Fitting a nanobody to the molybdopterin synthase sulfur carrier subunit

The surface this nanobody covers has two parts: a patch of beta sheet with exposed phenylalanines and charged residues nearby, and a C-terminal tail ending in methionine, threonine and two glycines. It belongs to the molybdopterin synthase sulfur carrier subunit from Hyphomicrobiales.

Target sequence: MKIKYFAWVAEIIDKREEEIKVPEHVTDVKTLINFLCTMGGSYEAAFANRKQIKFAINQKISRSDSKITNNDEVAFFPPMTGG

Starting nanobody: QVQLVESGGGLVQAGDSLRLSCAASGRTSSLEIMAWFRQAPGKEREFVAAILLFVPETYYADSVRGRFTISKDNAKNTVNLRMNSLKSEDTAIYYCAAGRDFDWKALLKRNDKSYWGQGTQVTVSS

This is the structural model for those sequences.
Amino acid sequence: MKIKYFAWVAEIIDKREEEIKVPEHVTDVKTLINFLCTMGGSYEAAFANRKQIKFAINQKISRSDSKITNNDEVAFFPPMTGG
Amino acid sequence: QVQLVESGGGLVQAGDSLRLSCAASGRTSSLEIMAWFRQAPGKEREFVAAILLFVPETYYADSVRGRFTISKDNAKNTVNLRMNSLKSEDTAIYYCAAGRDFDWKALLKRNDKSYWGQGTQVTVSS
């Protein structure tokens, strides 16, 4: 699974991208976030504000209950601010 | 280094349509947003439309919503602005801009991570 982080999400995690293989119980964006938070405090800090984070799966805007596989690309990014 | 080149400007009549293109070249892999701005004589440069490059989410100024459409062509590293129902108030130099921060306002305030084209003139006669 390829994961990309943007803007302040990337700054807090201190990565713009990574590739990982997730366990079988990671089947949607919600369970992916929970798994990432087990990997370190930077993930916990970023996702403390998860309601302010949007998701895309394979470049399509998605929901936290959207299904994922290890072959997918997942992006985490904030809403665009301004007008 | 990123270079942006606008094309498609010209003189048109009110009510006409026009399509602007912005081609990006160079080290484009770090770009996260592309946007169109415009500047009429005697006015400040104003936001028109933006598109996120990785997730094709779009945003529009209220003055152009419903009339203009921003889109991207991933294969050509181009962003297009289709302008329908043009009005004389749309007369301006149109600039393409690009950057790394998921915030189109940052393009106006910062020069260190933002790139700008030379602009293309759009003139709408009544």
């Amino acid at each position: 699974m390829k994961i990309k982080y943007f803007a302040w999400v990337a700054e807090i995690i201190d990565k713009r991208e990574e590739e990982i293989k997730v366990p079988e119980h990671v089947t949607d964006v919600k369970t992916l976030i929970n798994f990432l938070c087990t990997m370190g405090g930077s993930y916990e800090a970023a996702f403390a504000n998860r309601k302010q984070i949007k998701f895309a799966i394979n470049q399509k805007i998605s929901r936290s209950d959207s299904k994922i596989t290890n072959n997918d690309e997942v992006a985490f990014f904030p809403p665009m601010t301004g007008g | 280094q990123v270079q942006l080149v606008e094309s498609g400007g010209g003189l048109v009549q009110a009510g006409d349509s026009l399509r602007l293109s912005c081609a990006a070249s160079g080290r484009t892999s770090s770009l996260e947003i592309m946007a169109w701005f415009r500047q009429a004589p005697g006015k400040e440069r104003e936001f028109v439309a933006a598109i996120l490059l990785f997730v094709p989410e779009t945003y529009y100024a209220d003055s152009v919503r419903g009339r203009f459409t921003i889109s991207k062509d991933n294969a050509k590293n181009t962003v297009n602005l289709r302008m329908n129902s043009l009005k004389s108030e749309d007369t301006a130099i149109y600039y393409c801009a690009a950057g790394r921060d998921f915030d189109w306002k940052a393009l106006l305030k910062r020069n260190d991570k933002s790139y700008w084209g030379q602009g293309t003139q759009v003139t709408v006669s009544s």

All structures here are computed, and the effect of each mutation is inferred from predictions rather than measured. Residues are numbered sequentially along each chain, not by an antibody scheme.

At the start, the binder's E32 in CDR1, F54 and V55 in CDR2, and F102 in CDR3 share the job of covering target F6 and F77. Salt bridges join binder E32 to target R16 and binder E57 to target K54. The binder's L52, Y59 and residues 103 to 105 meet the tail.

1. F54H and F102Y leave predicted binding essentially unchanged. Histidine keeps a flat ring against target F6 and adds a hydrogen bond to target Q59 involving the backbone. Tyrosine stays against target F6 and A7, trading F77 for P78. Similar rings seem able to do similar work here, but the starting design is retained.

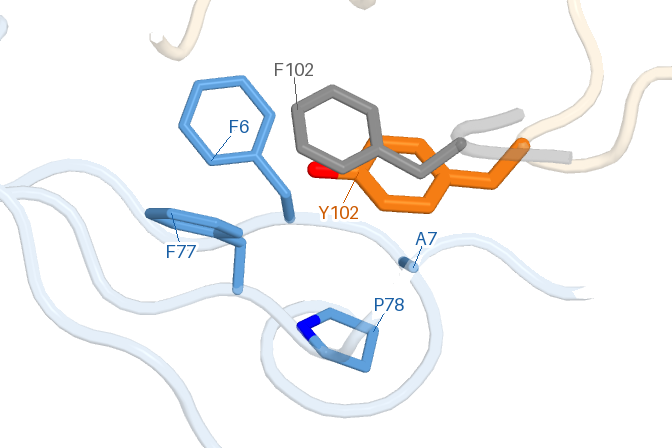
F102Y beside target F6, A7, F77 and P78, with the old side chain gray, the new one orange and target residues blue. Only one of the repeated predictions is pictured each time, with dashes for its possible hydrogen bonds; the discussion ignores those that don't recur across predictions.

2. V55M and Y59W make the modelled interface deteriorate. Binder V55 rests against target F77, and binder Y59 against target M80. Both replacements are larger and may crowd these sites, but the mutant cannot be placed reliably on the target, so this remains a guess. Neither mutation is kept.

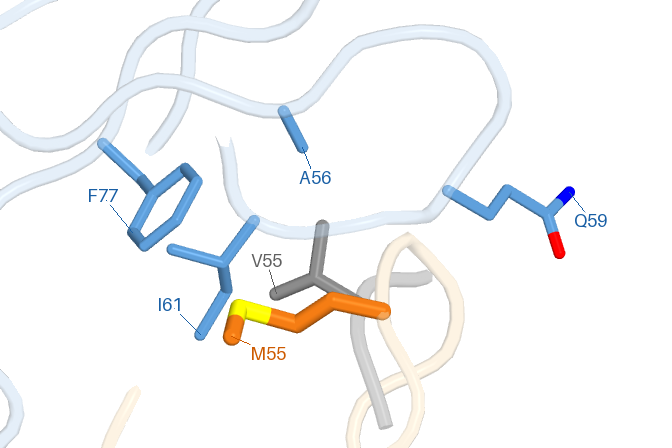
V55M with target A56, Q59, I61 and F77.

3. For P56N with Y59I, the predicted effect is neutral. Asparagine gives up the proline's contact with target Q59, while isoleucine takes over the tyrosine's contact with target M80. The methionine apparently accepts a hydrophobic partner without a ring. The starting design stays.

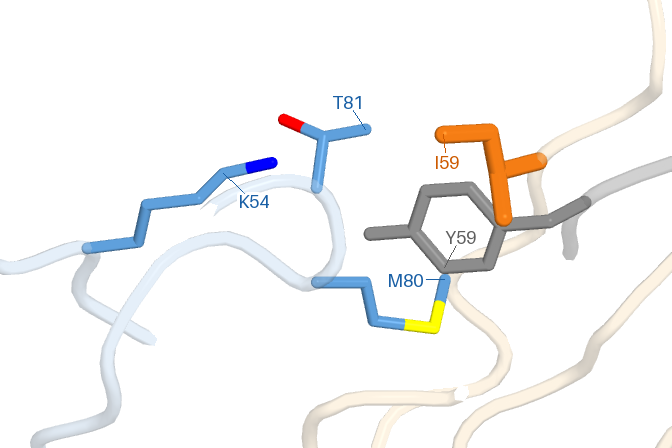
Y59I with target K54, M80 and T81.

4. D103S, W104D and L107A are expected to enhance affinity. The hydrogen bond from binder D103 to target T81 gives way to bonding by S103 that includes a direct link between backbones. D104 only grazes the tail, where tryptophan lay against target G82, and position 107 has no lasting contact either way. Binder L52 moves from target M80 to F77, which binder F54 now also reaches. Smaller side chains may let the backbones approach, though no mutation can be credited alone. This becomes the best design so far.

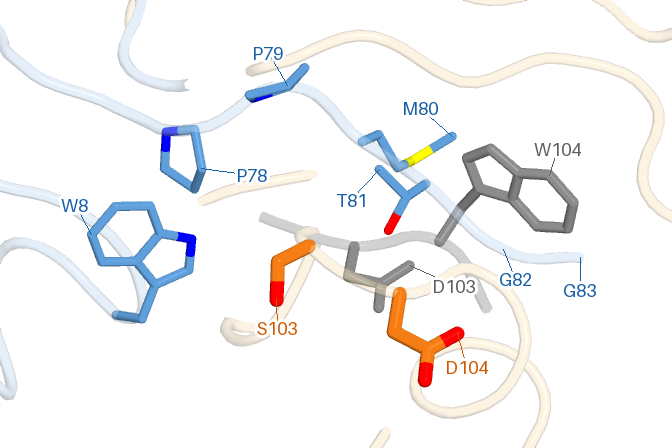
D103S and W104D with target W8 and P78 through G83, the old binder overlaid on the new pose.

5. With D101L, F102Y and K105D, predicted binding is weaker. Leucine reaches target A7 and M80, which the aspartate did not. However, Y102 loses the phenylalanine's close fit with target F6, A7 and P78, and D105 gives up the lysine's hold along the tail. Binder residues 103 and 105 both lose their backbone bonds to target T81. These losses plausibly outweigh the new hydrophobic contact, and the mutant is dropped.

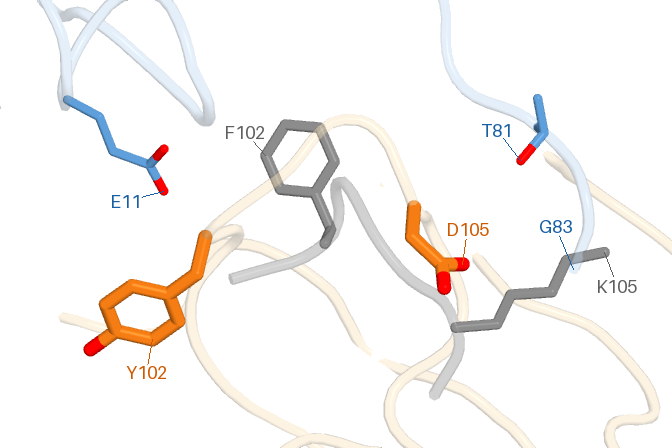
F102Y and K105D with target E11, T81 and G83, the old binder overlaid on the new pose.

6. D101L and A106L improve the modelled interface. L101 again finds target A7 and M80, now with a backbone hydrogen bond to target R16. Where alanine only brushed target G83, L106 lies along M80, T81 and G82 and pairs its backbone with T81. The pose shifts, and binder F102 exchanges its nonpolar contacts for a backbone bond to target W8. Both leucines offer greasy surface to the methionine, which may help anchor the tail. This mutant is the new best design so far.

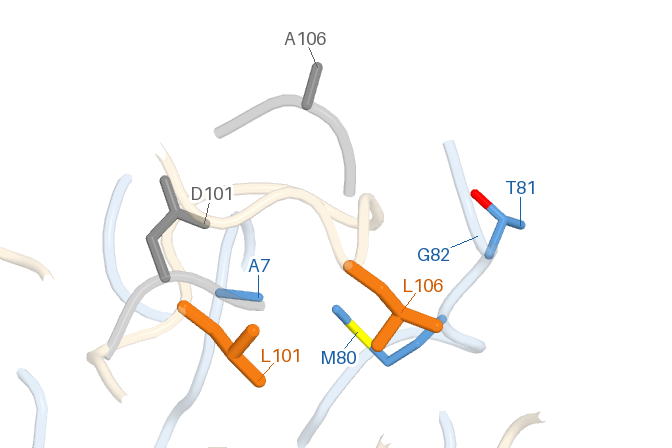
A106L and D101L with target A7, M80, T81 and G82, the old binder overlaid on the new pose.

7. F54Y with F102W has a strongly negative predicted effect. Binder F54 sits against target F6 and F77, a nonpolar setting that may not accommodate a hydroxyl. Binder F102 bonds through its backbone to target W8, and a bulkier ring could disturb that. With no dependable model of the mutant complex, either could be responsible, and both are discarded.

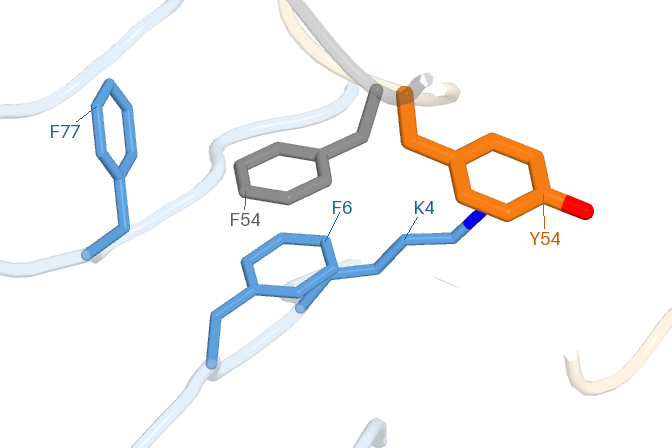
F54Y with target K4, F6 and F77.

8. I33V, F102Y, K105D and K109N give stronger predicted binding. Y102 lightly touches target A7, E11 and M80, and the backbone bond to target W8 passes to binder S103, which also bonds to target E11. Binder framework residue F47 gains contact with target G82. Position 105 skims the tail before and after, while 33 and 109 make no lasting contact, so the mutated side chains do not readily explain the gain. All four mutations carry forward. The set that lost ground in mutant 5 is now entirely present, suggesting that its effect depends on context, perhaps on L106 holding the tail.

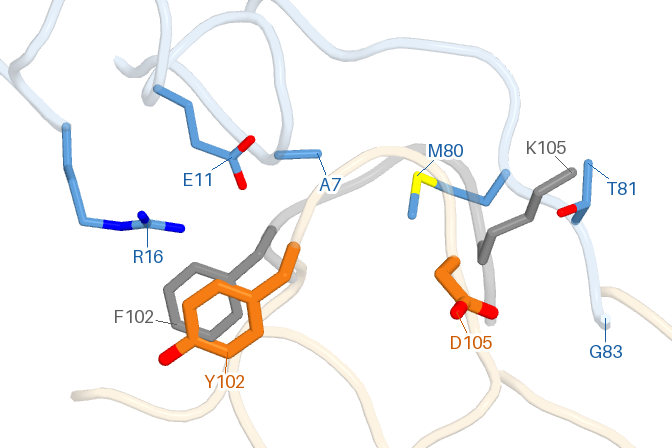
F102Y and K105D with target A7, E11, R16, M80, T81 and G83.

9. L108K and S114N make no appreciable difference to predicted binding. Neither position engages the target steadily in either form, which fits the result, although some contacts rearrange elsewhere in CDR3. Mutant 8 remains the best design so far.

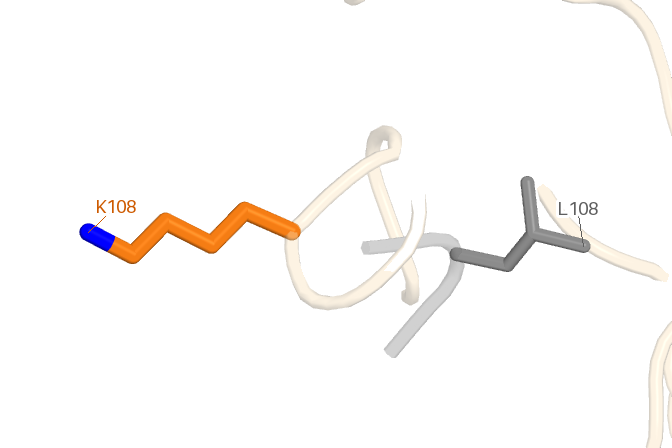
L108K, with the old binder overlaid on the new pose and no target residue near enough to draw.

10. With L101D, D104W and D105A, the modelled interface deteriorates sharply. Aspartate at 101 loses the leucine's contacts with target A7, M80 and R16, and its charge is probably ill suited to the nonpolar part of that site. W104 loses the hydrogen bonding to target T81. In the shifted pose, binder A105 reaches target M80 and binder Y102 reaches target F77, P78 and M80, apparently without compensating. The mutant is set aside.

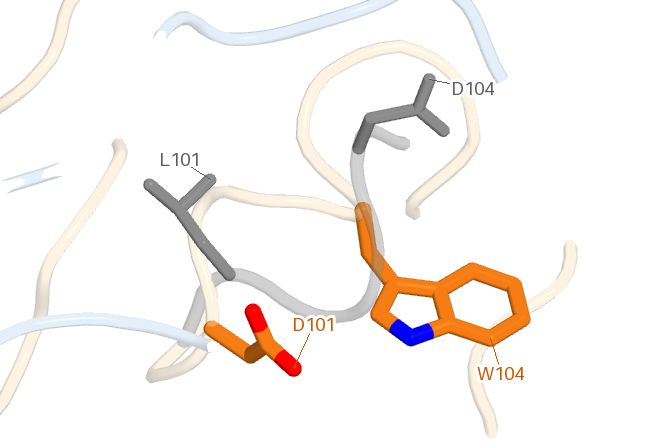
D104W and L101D, with the old binder overlaid on the new pose and no target residue near enough to draw.

11. L52V, F54E, P56N and D105E are expected to reduce affinity greatly. Binder L52 and F54 cover target F77, with F54 also on F6, whereas P56 and D105 are peripheral. Shortening the leucine and putting a charge against the aromatic patch are the likelier causes, but no reliable pose is available to check this. None is kept.

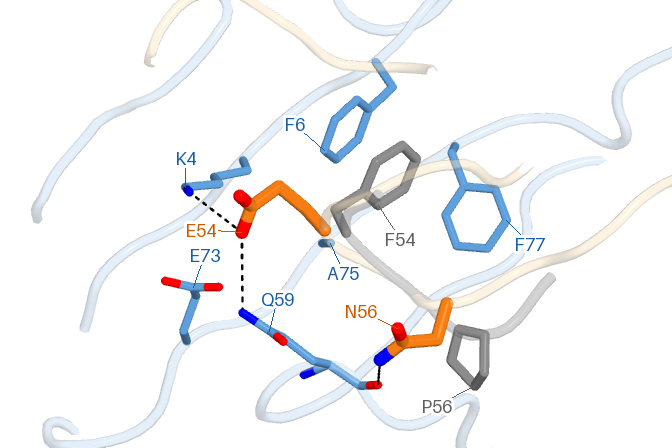
F54E and P56N with target K4, F6, Q59, E73, A75 and F77.

12. After F54V, L106G and A107P, predicted binding is far weaker. Valine lacks the ring that spans target F6 and F77, and glycine removes the side chain lying along target M80 to G82. Proline, replacing an alanine that just reaches target G82, may also distort the loop. The mutant's placement is too uncertain to separate these possibilities, and it is dropped.

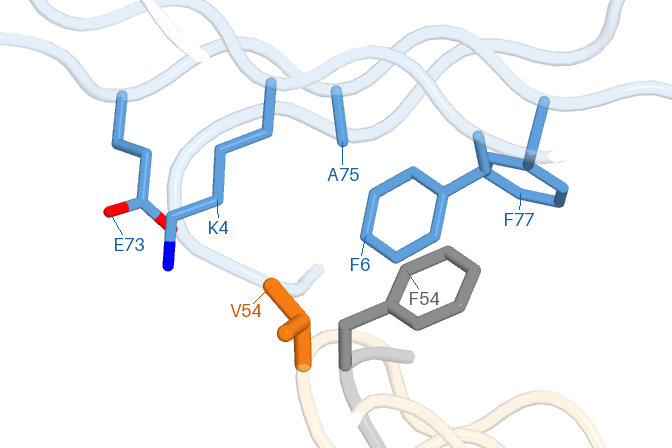
F54V with target K4, F6, E73, A75 and F77.

13. The predicted effect of L52I, L101R, Y102F and L106V is strongly negative. Arginine would bring a positive charge to target A7 and M80, close to the positive R16. Isoleucine and valine branch next to the backbone and may fit target F77 and the tail differently from the leucines, while F102 restores an earlier residue. These are only inferences, since no convincing pose emerges. Mutant 8 stays.

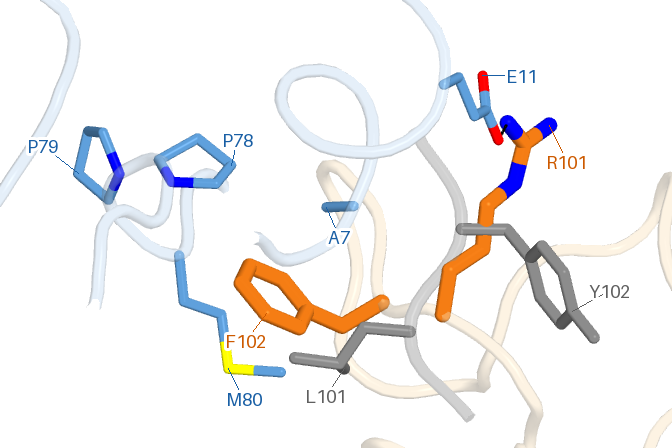
L101R and Y102F with target A7, E11, P78, P79 and M80.

14. Y59F, D104K and L106I leave the modelled interface about as good as before. F59 still meets target M80, so the hydroxyl seems dispensable. K104 and I106 both keep their backbone bonds to target T81, with lysine also lying against target P78 and M80, and isoleucine against M80 and G82. Tolerance of a charge reversal suggests that the backbone matters more than the charge at 104. The mutations are not adopted.

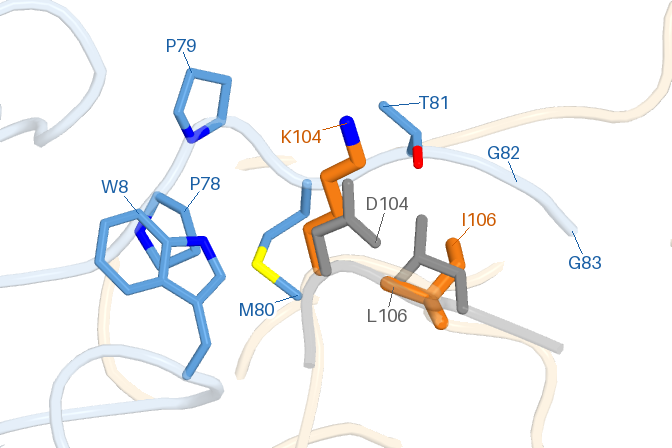
D104K and L106I with target W8 and P78 through G83.

15. L52R, L101R, S103N and D104P weaken predicted binding severely. The arginines replace leucines that face nonpolar target F77, A7 and M80. Asparagine could disturb the bonding of S103 to target W8 and E11, and proline, which has no backbone amide hydrogen, could upset the pairing with target T81. The complex is not modelled reliably enough to assign blame, and all four are discarded.

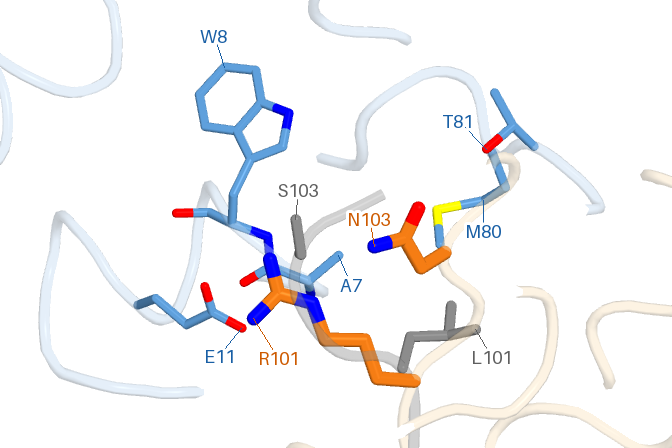
L101R and S103N with target A7, W8, E11, M80 and T81, the mutant overlaid on the earlier design's pose.

16. L101D, D104T and D105A are expected to reduce affinity. D101 again loses target A7, M80 and R16, T104 no longer bonds to target T81, and position 105 remains a glancing contact. The pose shifts, and binder E57 leaves target I61 and F77. This mutant differs from mutant 10 only at 104, so threonine is less damaging than tryptophan in this setting, perhaps because it is smaller. It is not kept.

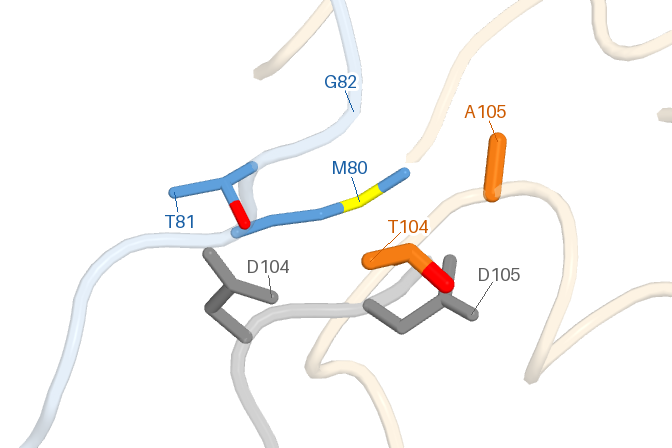
D104T and D105A with target M80, T81 and G82, the old binder overlaid on the new pose.

The best design overall is mutant 8, which carries I33V, D101L, F102Y, D103S, W104D, K105D, A106L, L107A and K109N. Its predicted binding is far stronger than that of the starting nanobody, although the interface is modelled with only moderate confidence.

Final sequence: QVQLVESGGGLVQAGDSLRLSCAASGRTSSLEVMAWFRQAPGKEREFVAAILLFVPETYYADSVRGRFTISKDNAKNTVNLRMNSLKSEDTAIYYCAAGRLYSDDLALNRNDKSYWGQGTQVTVSS

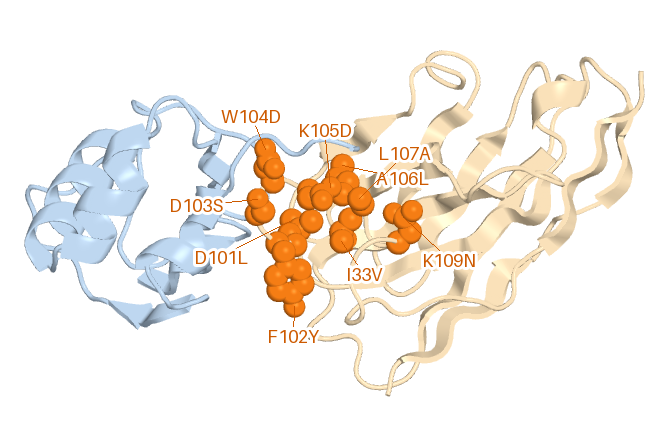
The final complex, with the target pale blue, the binder pale orange and side chains that differ from the start as orange spheres.

On the target's sheet, the predictions favor hydrophobic cover for F6 and F77, supplied by binder L52, F54 and V55 and flanked by acidic E32 and E57, which pair with target R16 and K54. Around target M80 they favor nonpolar side chains: leucine at binder position 101, leucine or isoleucine at 106, and a ring or isoleucine at 59. They also favor a CDR3 whose backbone can bond to target W8 and T81, as it does with serine at 103 and either aspartate or lysine at 104.

Because the mutations come in groups, the warnings are less certain for any single position. The predictions argue against charge at binder positions 52, 54 and 101, removing the side chain at 106, enlarging 55 and 59 together, and combining Y54 with W102. They also disfavor tryptophan at 104 and proline in the stretch of CDR3 that runs beside the target's tail.